# Swapping side chains on a minibinder against a Thalassotalea DUF3293 protein

A loop tyrosine was the landmark of this site on a DUF3293 domain-containing protein from Thalassotalea. Around it lay strand phenylalanines, a loop proline and several charged side chains. The binder was a helical miniprotein of 69 residues.

Target sequence: MSKQLSPQLMKIYQDTLYQVTINNETFPIELGESEGALHLWLQQQGVYAAALISAYNPYSEKLSEEENLKADNNLQSELKETGYQFHCGQGQSPSGDWIEPSVLVLNIDRRNACLLAQKYRQNAFVFLFSTPSHTLSEIVVSEE

Starting binder: MESPRERLIEIFRARFPGATEEEIEEIVDEIAENLGGTADEYEREVEDLEDDEGVEEWGLALLRHLRRR

Predicted starting complex, target first:
């Protein structure tokens, strides 16, 4: 199985608008370095890393809404059982054609985020590494 | 002149004297893995950390995570 995304699929991930909703406030997740509101919130909460992971449409294969909701419920139940805090988020196309529900999992390291994304058969996810200076957000291929 | 890795080790050694050398090396390696980019960008990140008062709380979060493994 390939450890890389096609250029076309990578561009879709790079062009996707990511966000998370925390306590009824919506924060964009900006790829690259950010010192914005989400960065400040993560620092205030003592979060050093996070991962935005979807259970929707494994391997980018469109499933029914019912199938996707079941997968998402399983992901959220697993996070609760393993003790991770998480918040609901999403990826959205720039045109608004599609929205893919996701979860932002707090204080999960890169290795465990990769394993979680692999379990839910996701090609890639967004990993956030937060330092006092900024939060660096990047697309990670799940097979890395 | 010290490498960025050596400088990070010194930061953690000085600020977290209860951490073992093995823990410090694991933290430093995790930081380096996640602060990709050019060598100049990594060096700048390390310089910012040297003067940041938030390093103690941030470093404690990393230590707690490592110790739960």
């Amino acid at each position: 199985m390939s450890k890389q995304l096609s250029p076309q699929l990578m561009k879709i991930y790079q062009d996707t608008l990511y966000q998370v909703t925390i306590n009824n406030e919506t924060f964009p997740i900006e790829l690259g370095e950010s010192e914005g509101a989400l960065h400040l919130w993560l620092q205030q909460q003592g979060v050093y890393a996070a991962a935005l992971i979807s259970a929707y449409n494994p391997y980018s294969e469109k499933l029914s809404e019912e199938e996707n909701l079941k997968a998402d419920n399983n992901l959220q139940s697993e996070l609760k059982e393993t003790g991770y805090q998480f918040h609901c988020g999403q990826g959205q196309s720039p045109s608004g054609d599609w929205i893919e529900p996701s979860v932002l999992v707090l204080n999960i390291d890169r290795r465990n985020a990769c394993l979680l994304a692999q379990k839910y058969r996701q090609n890639a996810f967004v990993f956030l590494f937060s330092t006092p200076s900024h939060t660096l957000s990047e697309i990670v291929v799940s097979e890395e | 002149m010290e490498s960025p890795r050596e400088r990070l080790i010194e930061i953690f050694r000085a600020r977290f004297p209860g951490a073992t050398e093995e823990e410090i090396e694991e933290i430093v390696d995790e930081i380096a893995e996640n602060l990709g980019g050019t060598a100049d960008e990594y060096e700048r990140e390390v310089e910012d950390l040297e003067d940041d008062e938030g390093v103690e709380e941030w470093g404690l979060a990393l230590l707690r995570h490592l110790r739960r493994r």

All structures and binding outcomes here were computed, not measured.

In the starting model, binder helix 4 lay against that tyrosine, target Y48. Helix 2 covered target F129 and R110, while helix 3 reached target P132 and H134. Each candidate carried one or two binder swaps and was compared with the current lead, initially the starting binder.

## L62N

Predicted affinity was much lower with L62N. The helix 4 leucine had packed against target Y48, whereas the asparagine candidate could not be docked reliably. A polar amide was probably a poor substitute for hydrocarbon beside that ring.

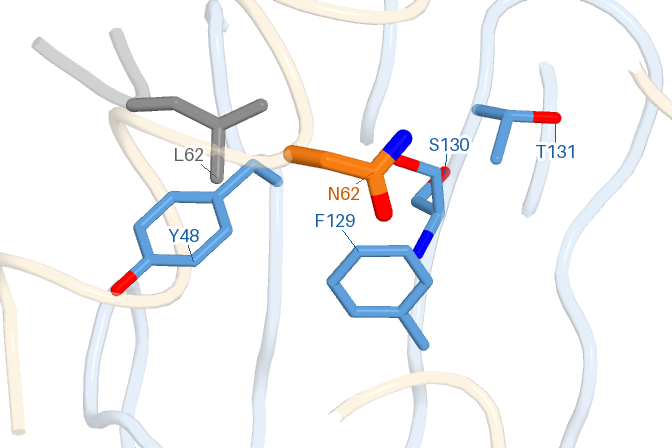
L62N overlaid on the earlier pose near target Y48 and F129, with the old side chain gray, the new one orange and target residues blue. In every panel, a dashed line is a polar contact in that particular model; the text follows the consensus of the predictions, so the two can differ.

## W58S

W58S was expected to reduce affinity sharply. This helix 4 tryptophan had touched target Y48, F129, T131 and P132 and hydrogen-bonded to the backbone of target S130. With serine, the binding mode became uncertain, presumably because so small a residue left that surface uncovered.

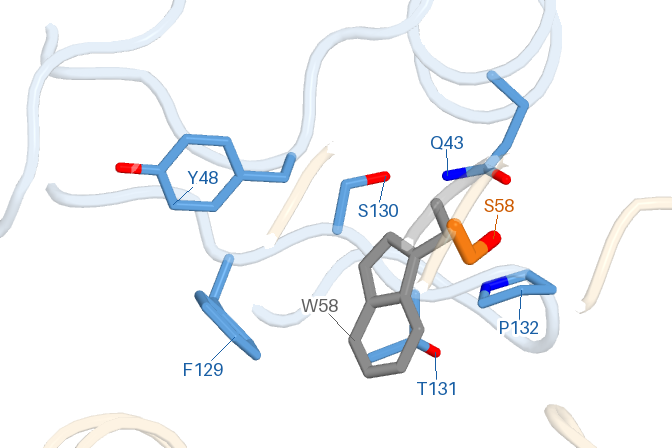
W58S overlaid on the earlier pose, with target Y48, F129, S130, T131 and P132.

## E33G/N34L

Together, E33G/N34L gave a far lower predicted affinity. On helix 2, binder E33 had rested against target R110, while N34 hydrogen-bonded to that arginine and touched target F129. No dependable complex emerged. Glycine can loosen a helix and leucine's side chain cannot hydrogen-bond, so either swap might have been responsible.

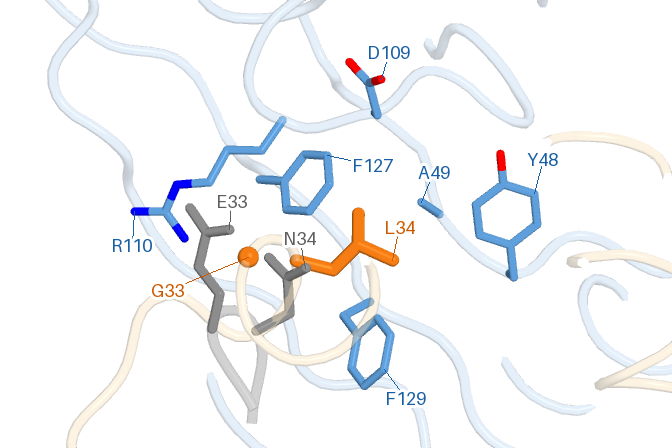
E33G/N34L near target D109, R110, F127 and F129.

## D29S/R64K

D29S/R64K left predicted affinity essentially unchanged, and neither swap was kept. These positions, on helices 2 and 4, had no persistent contact with the target before or after, which likely explained the tolerance.

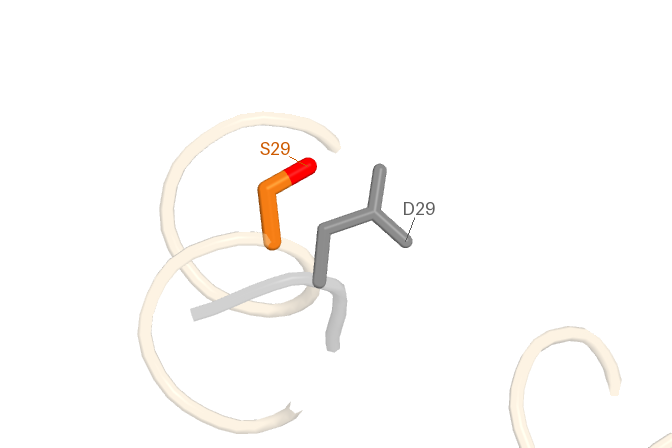
D29S, with no target residue near enough to draw.

## E33S/A61P

A large drop in predicted affinity followed E33S/A61P. Binder E33 had leaned on target R110 and binder A61 on target Y48, but the candidate's placement was unreliable. Proline within helix 4 was the natural suspect, although this pair could not separate the effects.

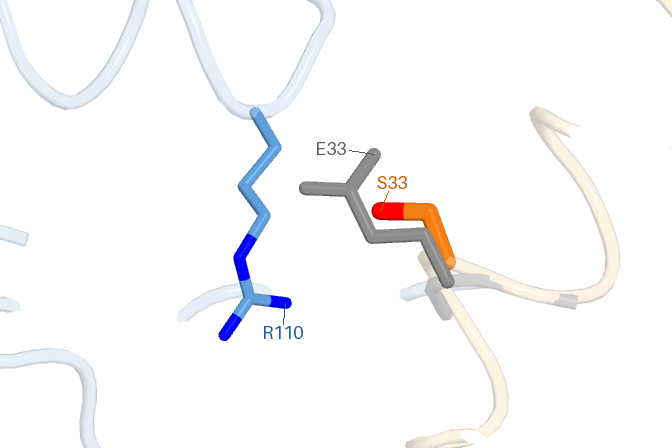
E33S overlaid on the earlier pose beside target R110.

## A61P

A61P alone was also expected to reduce affinity greatly. The model again found no convincing pose, so proline was sufficient without the serine. Lacking a backbone NH, it probably distorted the helix where alanine had met target Y48.

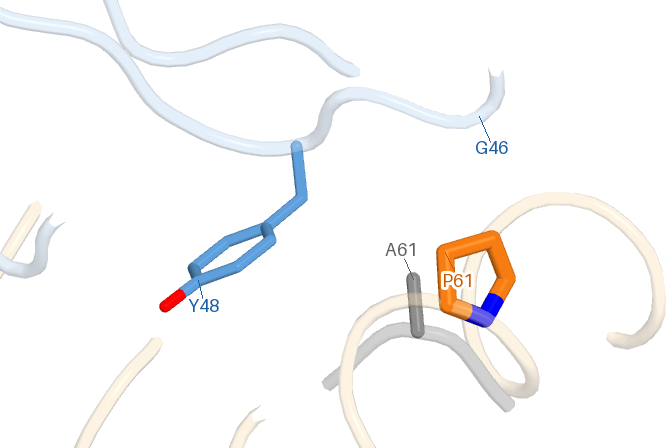
A61P beside target G46 and Y48.

## L62F

With L62F, predicted affinity fell far below the current lead's. Leucine's contact with target Y48 gave way to an uncertain docking. Phenylalanine was still hydrophobic, suggesting that size or shape mattered here too.

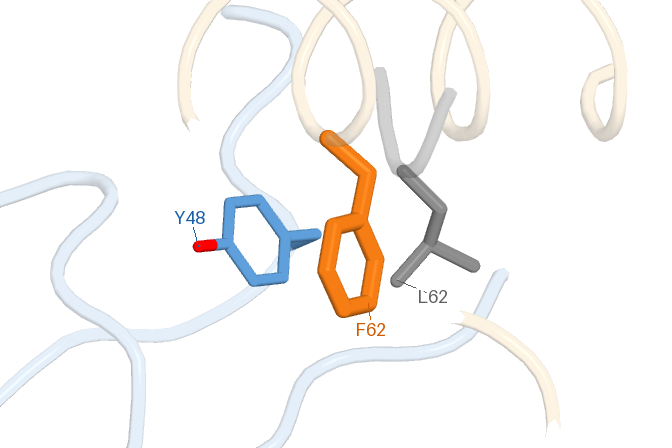
L62F beside target Y48.

## L62I

L62I was expected to enhance affinity greatly, and this candidate became the current lead. Isoleucine packed against target Y48 just as leucine had, but its neighbors shifted. Binder E30 joined in on the tyrosine, while binder N34 gained contact with target D109 and traded its earlier hydrogen bond to target R110 for one to that residue's backbone. Binder R69 lost its salt bridge to target D109.

Branching closer to the backbone may have let helices 2 and 4 settle more comfortably around the tyrosine.

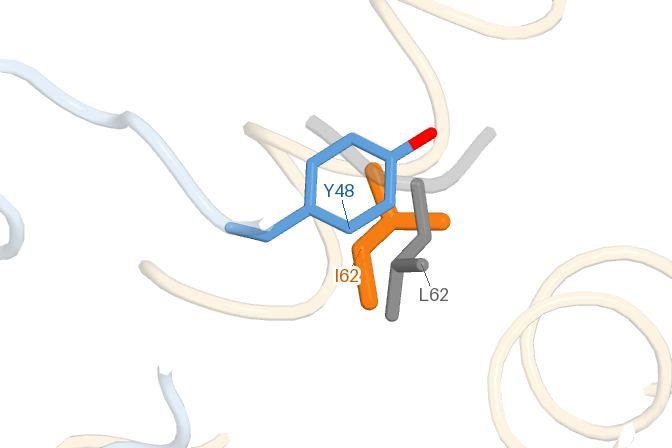
L62I beside target Y48.

## N34Y

Predicted affinity was much lower for N34Y. The asparagine had nestled against target D109, F127 and F129. Tyrosine left both phenylalanines and instead touched target Y48, A49, N107, I108 and D109, with a backbone-to-backbone hydrogen bond to target R110. Binder E30, E45 and A61 all lost packing contacts, so the ring seemed to have found room at the expense of the wider fit.

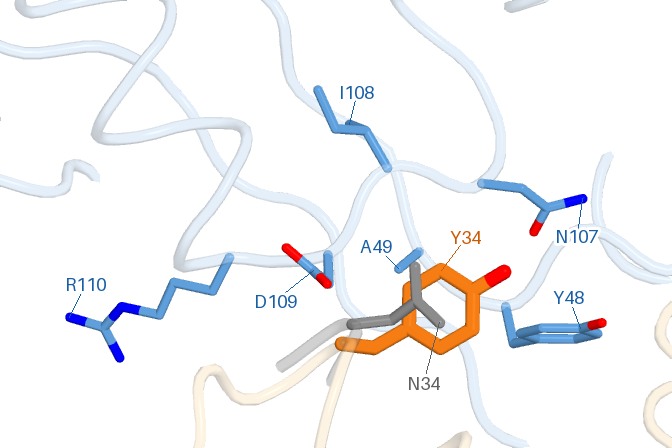
N34Y, with the old binder overlaid on the new pose, among target Y48, A49 and N107 through R110.

## A61N

A61N made little difference to predicted affinity and was not adopted at this point. Alanine now sat against target G46, and asparagine did the same. The position apparently had room for a small polar group, provided the helix stayed intact.

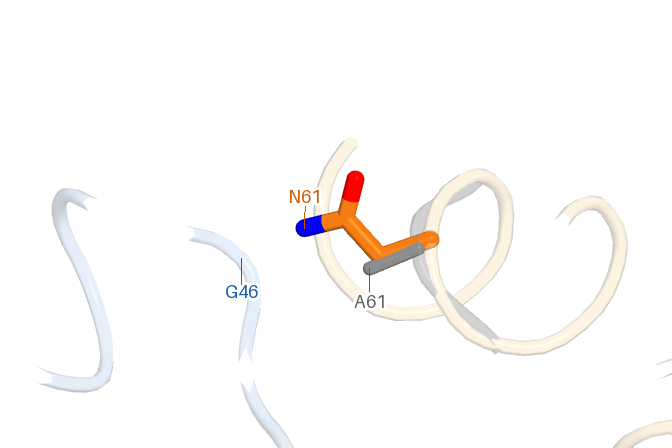
A61N beside target G46.

## E33L/D48Q

The E33L/D48Q candidate had lower predicted affinity. Binder E33 had only grazed target R110, and leucine packed against it. On helix 3, binder D48 had skimmed target S133 and H134, and glutamine hydrogen-bonded to that serine.

However, binder N34 lost its contact with target D109 and its hydrogen bond to the target R110 backbone. Those losses may have outweighed the gains, though neither swap could be blamed individually.

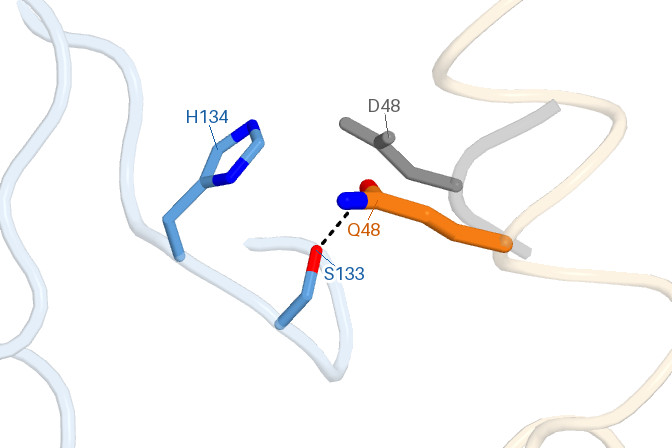
D48Q near target S133 and H134.

## W58Y

W58Y was expected to reduce affinity substantially. Tyrosine preserved the hydrogen bond to the target S130 backbone and the packing on target T131 and P132, but lost tryptophan's contact with target F129. Binder E41 also approached the like-charged target E138. Keeping the hydrogen bond was evidently not enough, and the hydroxyl may have imposed an awkward ring position.

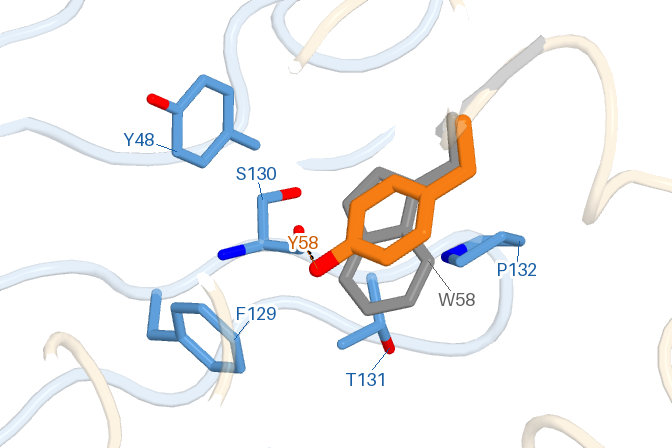
W58Y among target Y48, F129, S130, T131 and P132.

## E33N

Predicted affinity held roughly steady with E33N, which was not retained. Both glutamate and asparagine merely brushed target R110, suggesting that the binder's negative charge here contributed little.

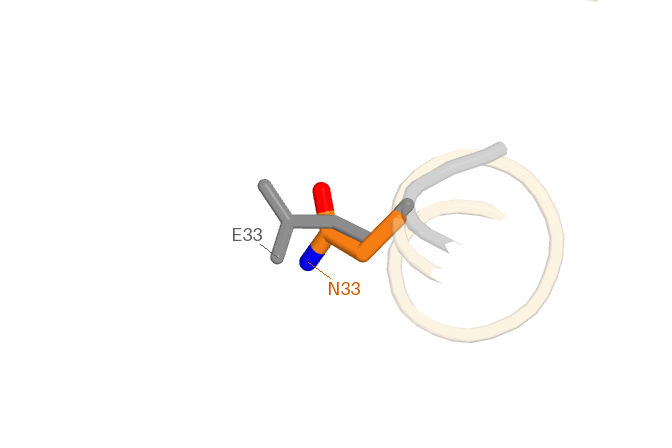
E33N, with no target residue within drawing range.

## T38N

T38N gave a higher predicted affinity and took over as the current lead. Neither residue at this binder loop position made lasting contact with the target. Elsewhere, the backbone of binder N34 gained a hydrogen bond to target R110, and binder E41 packed on target L136, despite nearing the like-charged target E33.

The effect was presumably indirect. Asparagine adopts turn conformations more readily than threonine and may have adjusted the link between helices 2 and 3.

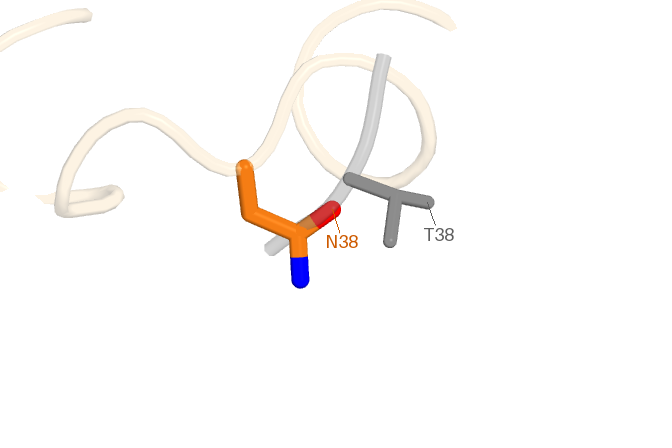
T38N, with no target residue close enough to show.

## E45W

E45W sent predicted affinity steeply lower. The helix 3 glutamate had touched and hydrogen-bonded to target H134, though it lay near the acidic target E33. Tryptophan kept both histidine interactions and added packing on target F129, T131 and L136. Meanwhile, binder W58 lost target F129, so the two large rings may have competed for one patch.

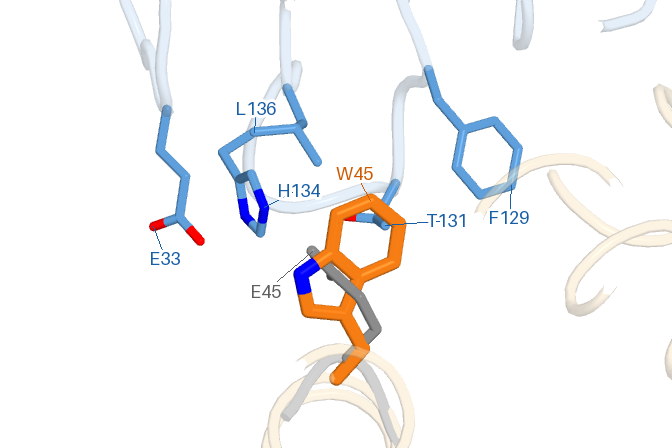
E45W among target E33, F129, T131, H134 and L136.

## A61N/H65V

A61N/H65V was expected to enhance affinity, and both swaps entered the current lead. On helix 4, asparagine kept alanine's contact with target G46, and valine kept histidine's contacts with target Y48 and N107. Binder W58 gained packing on target Y48 and S130.

Compact, nonpolar valine may have let the helix sit closer. A61N had been neutral on an earlier lead, which pointed toward H65V, but valine was never tested alone.

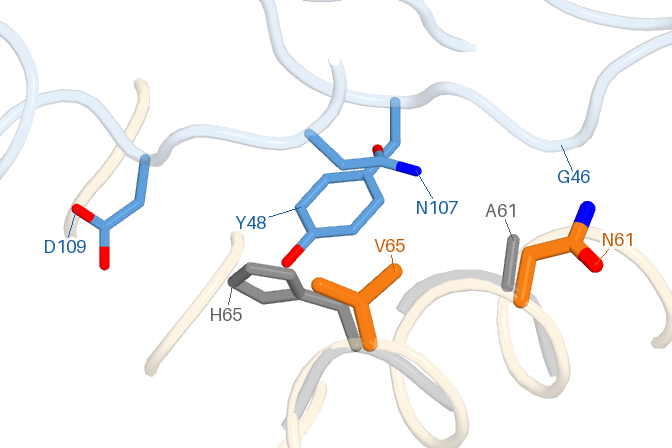
A61N/H65V beside target G46, Y48, N107 and D109.

## D48L

Predicted affinity stayed about level with D48L, so the current lead stood. Like aspartate, leucine scarcely reached target S133 and H134. Binder N61 gained a hydrogen bond to the target G46 backbone and binder R68 touched target Y84, while binder I31 lost target F129 and binder N34 lost target D109. These shifts may have canceled out.

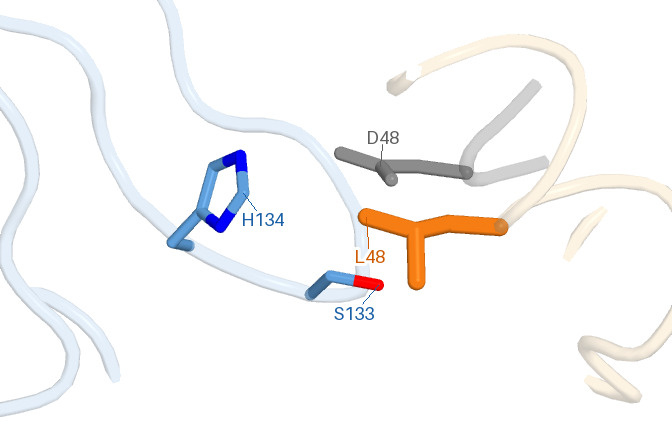
D48L near target S133 and H134.

## I62F

I62F was expected to reduce affinity markedly. Phenylalanine still touched target Y48, but binder E30 lost both its hydrogen bond and its packing with that tyrosine, and binder W58 lost target S130. As with L62F, the ring was probably too bulky, here at its neighbors' expense.

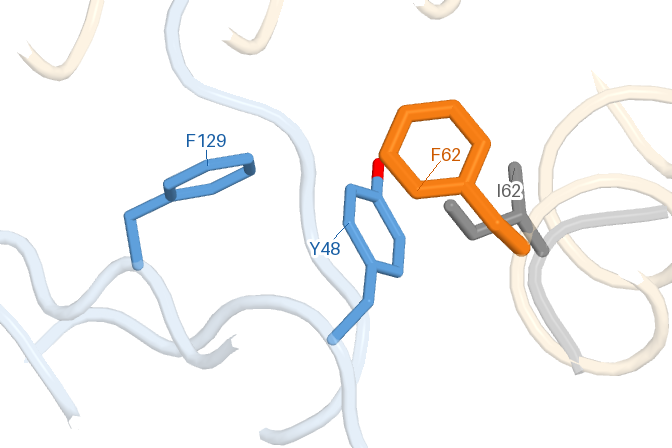
I62F beside target Y48 and F129.

## W58F

W58F left predicted affinity about the same and was not carried forward. Phenylalanine retained tryptophan's packing on target Y48, T131 and P132, but gave up target F129 and S130, including the hydrogen bond. Binder D52 gained a hydrogen bond to target S133.

A nonpolar ring thus seemed sufficient. Tyrosine had also lost target F129, so that loss alone did not explain its poor showing. Its hydroxyl might have, although it was tested on an earlier lead.

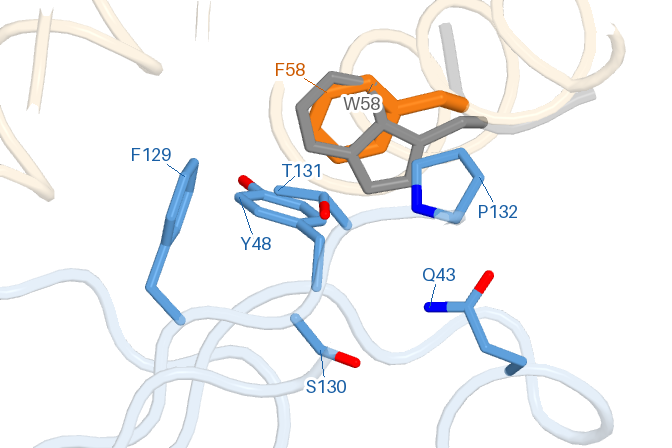
W58F among target Y48, F129, S130, T131 and P132.

## What this target wants from a binder

The best design carried T38N/A61N/L62I/H65V. Its predicted affinity was far higher than the starting binder's, and its interface was modeled with confidence.

Final binder: MESPRERLIEIFRARFPGATEEEIEEIVDEIAENLGGNADEYEREVEDLEDDEGVEEWGLNILRVLRRR

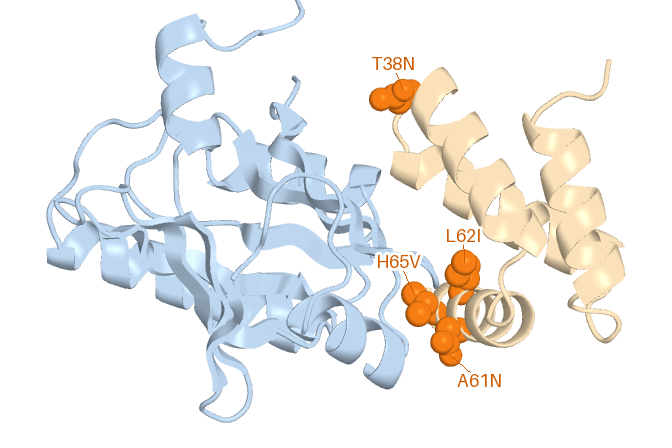
The final complex, with the target pale blue, the binder pale orange and side chains changed from the start as orange spheres.

The predictions favored a close fit around target Y48, with isoleucine at binder position 62, probably valine at 65, and E30 hydrogen-bonding to the tyrosine. Position 58 needed a largely nonpolar aromatic, tryptophan or phenylalanine, spanning target Y48, T131 and P132. Position 61 accepted alanine or asparagine.

On helix 2, the models favored compact N34 against target D109, R110, F127 and F129, with binder I31 and L35 also covering that last ring. They preferred asparagine to threonine at loop position 38, and glutamate to tryptophan at 45, facing target H134. Binder positions 33 and 48 each tolerated a single swap without benefit.

The swaps to avoid, by these predictions, were proline at 61, asparagine or phenylalanine at 62, serine or tyrosine at 58, and large rings at 34 or 45. Extra contacts from a bigger side chain did not help when its neighbors lost theirs.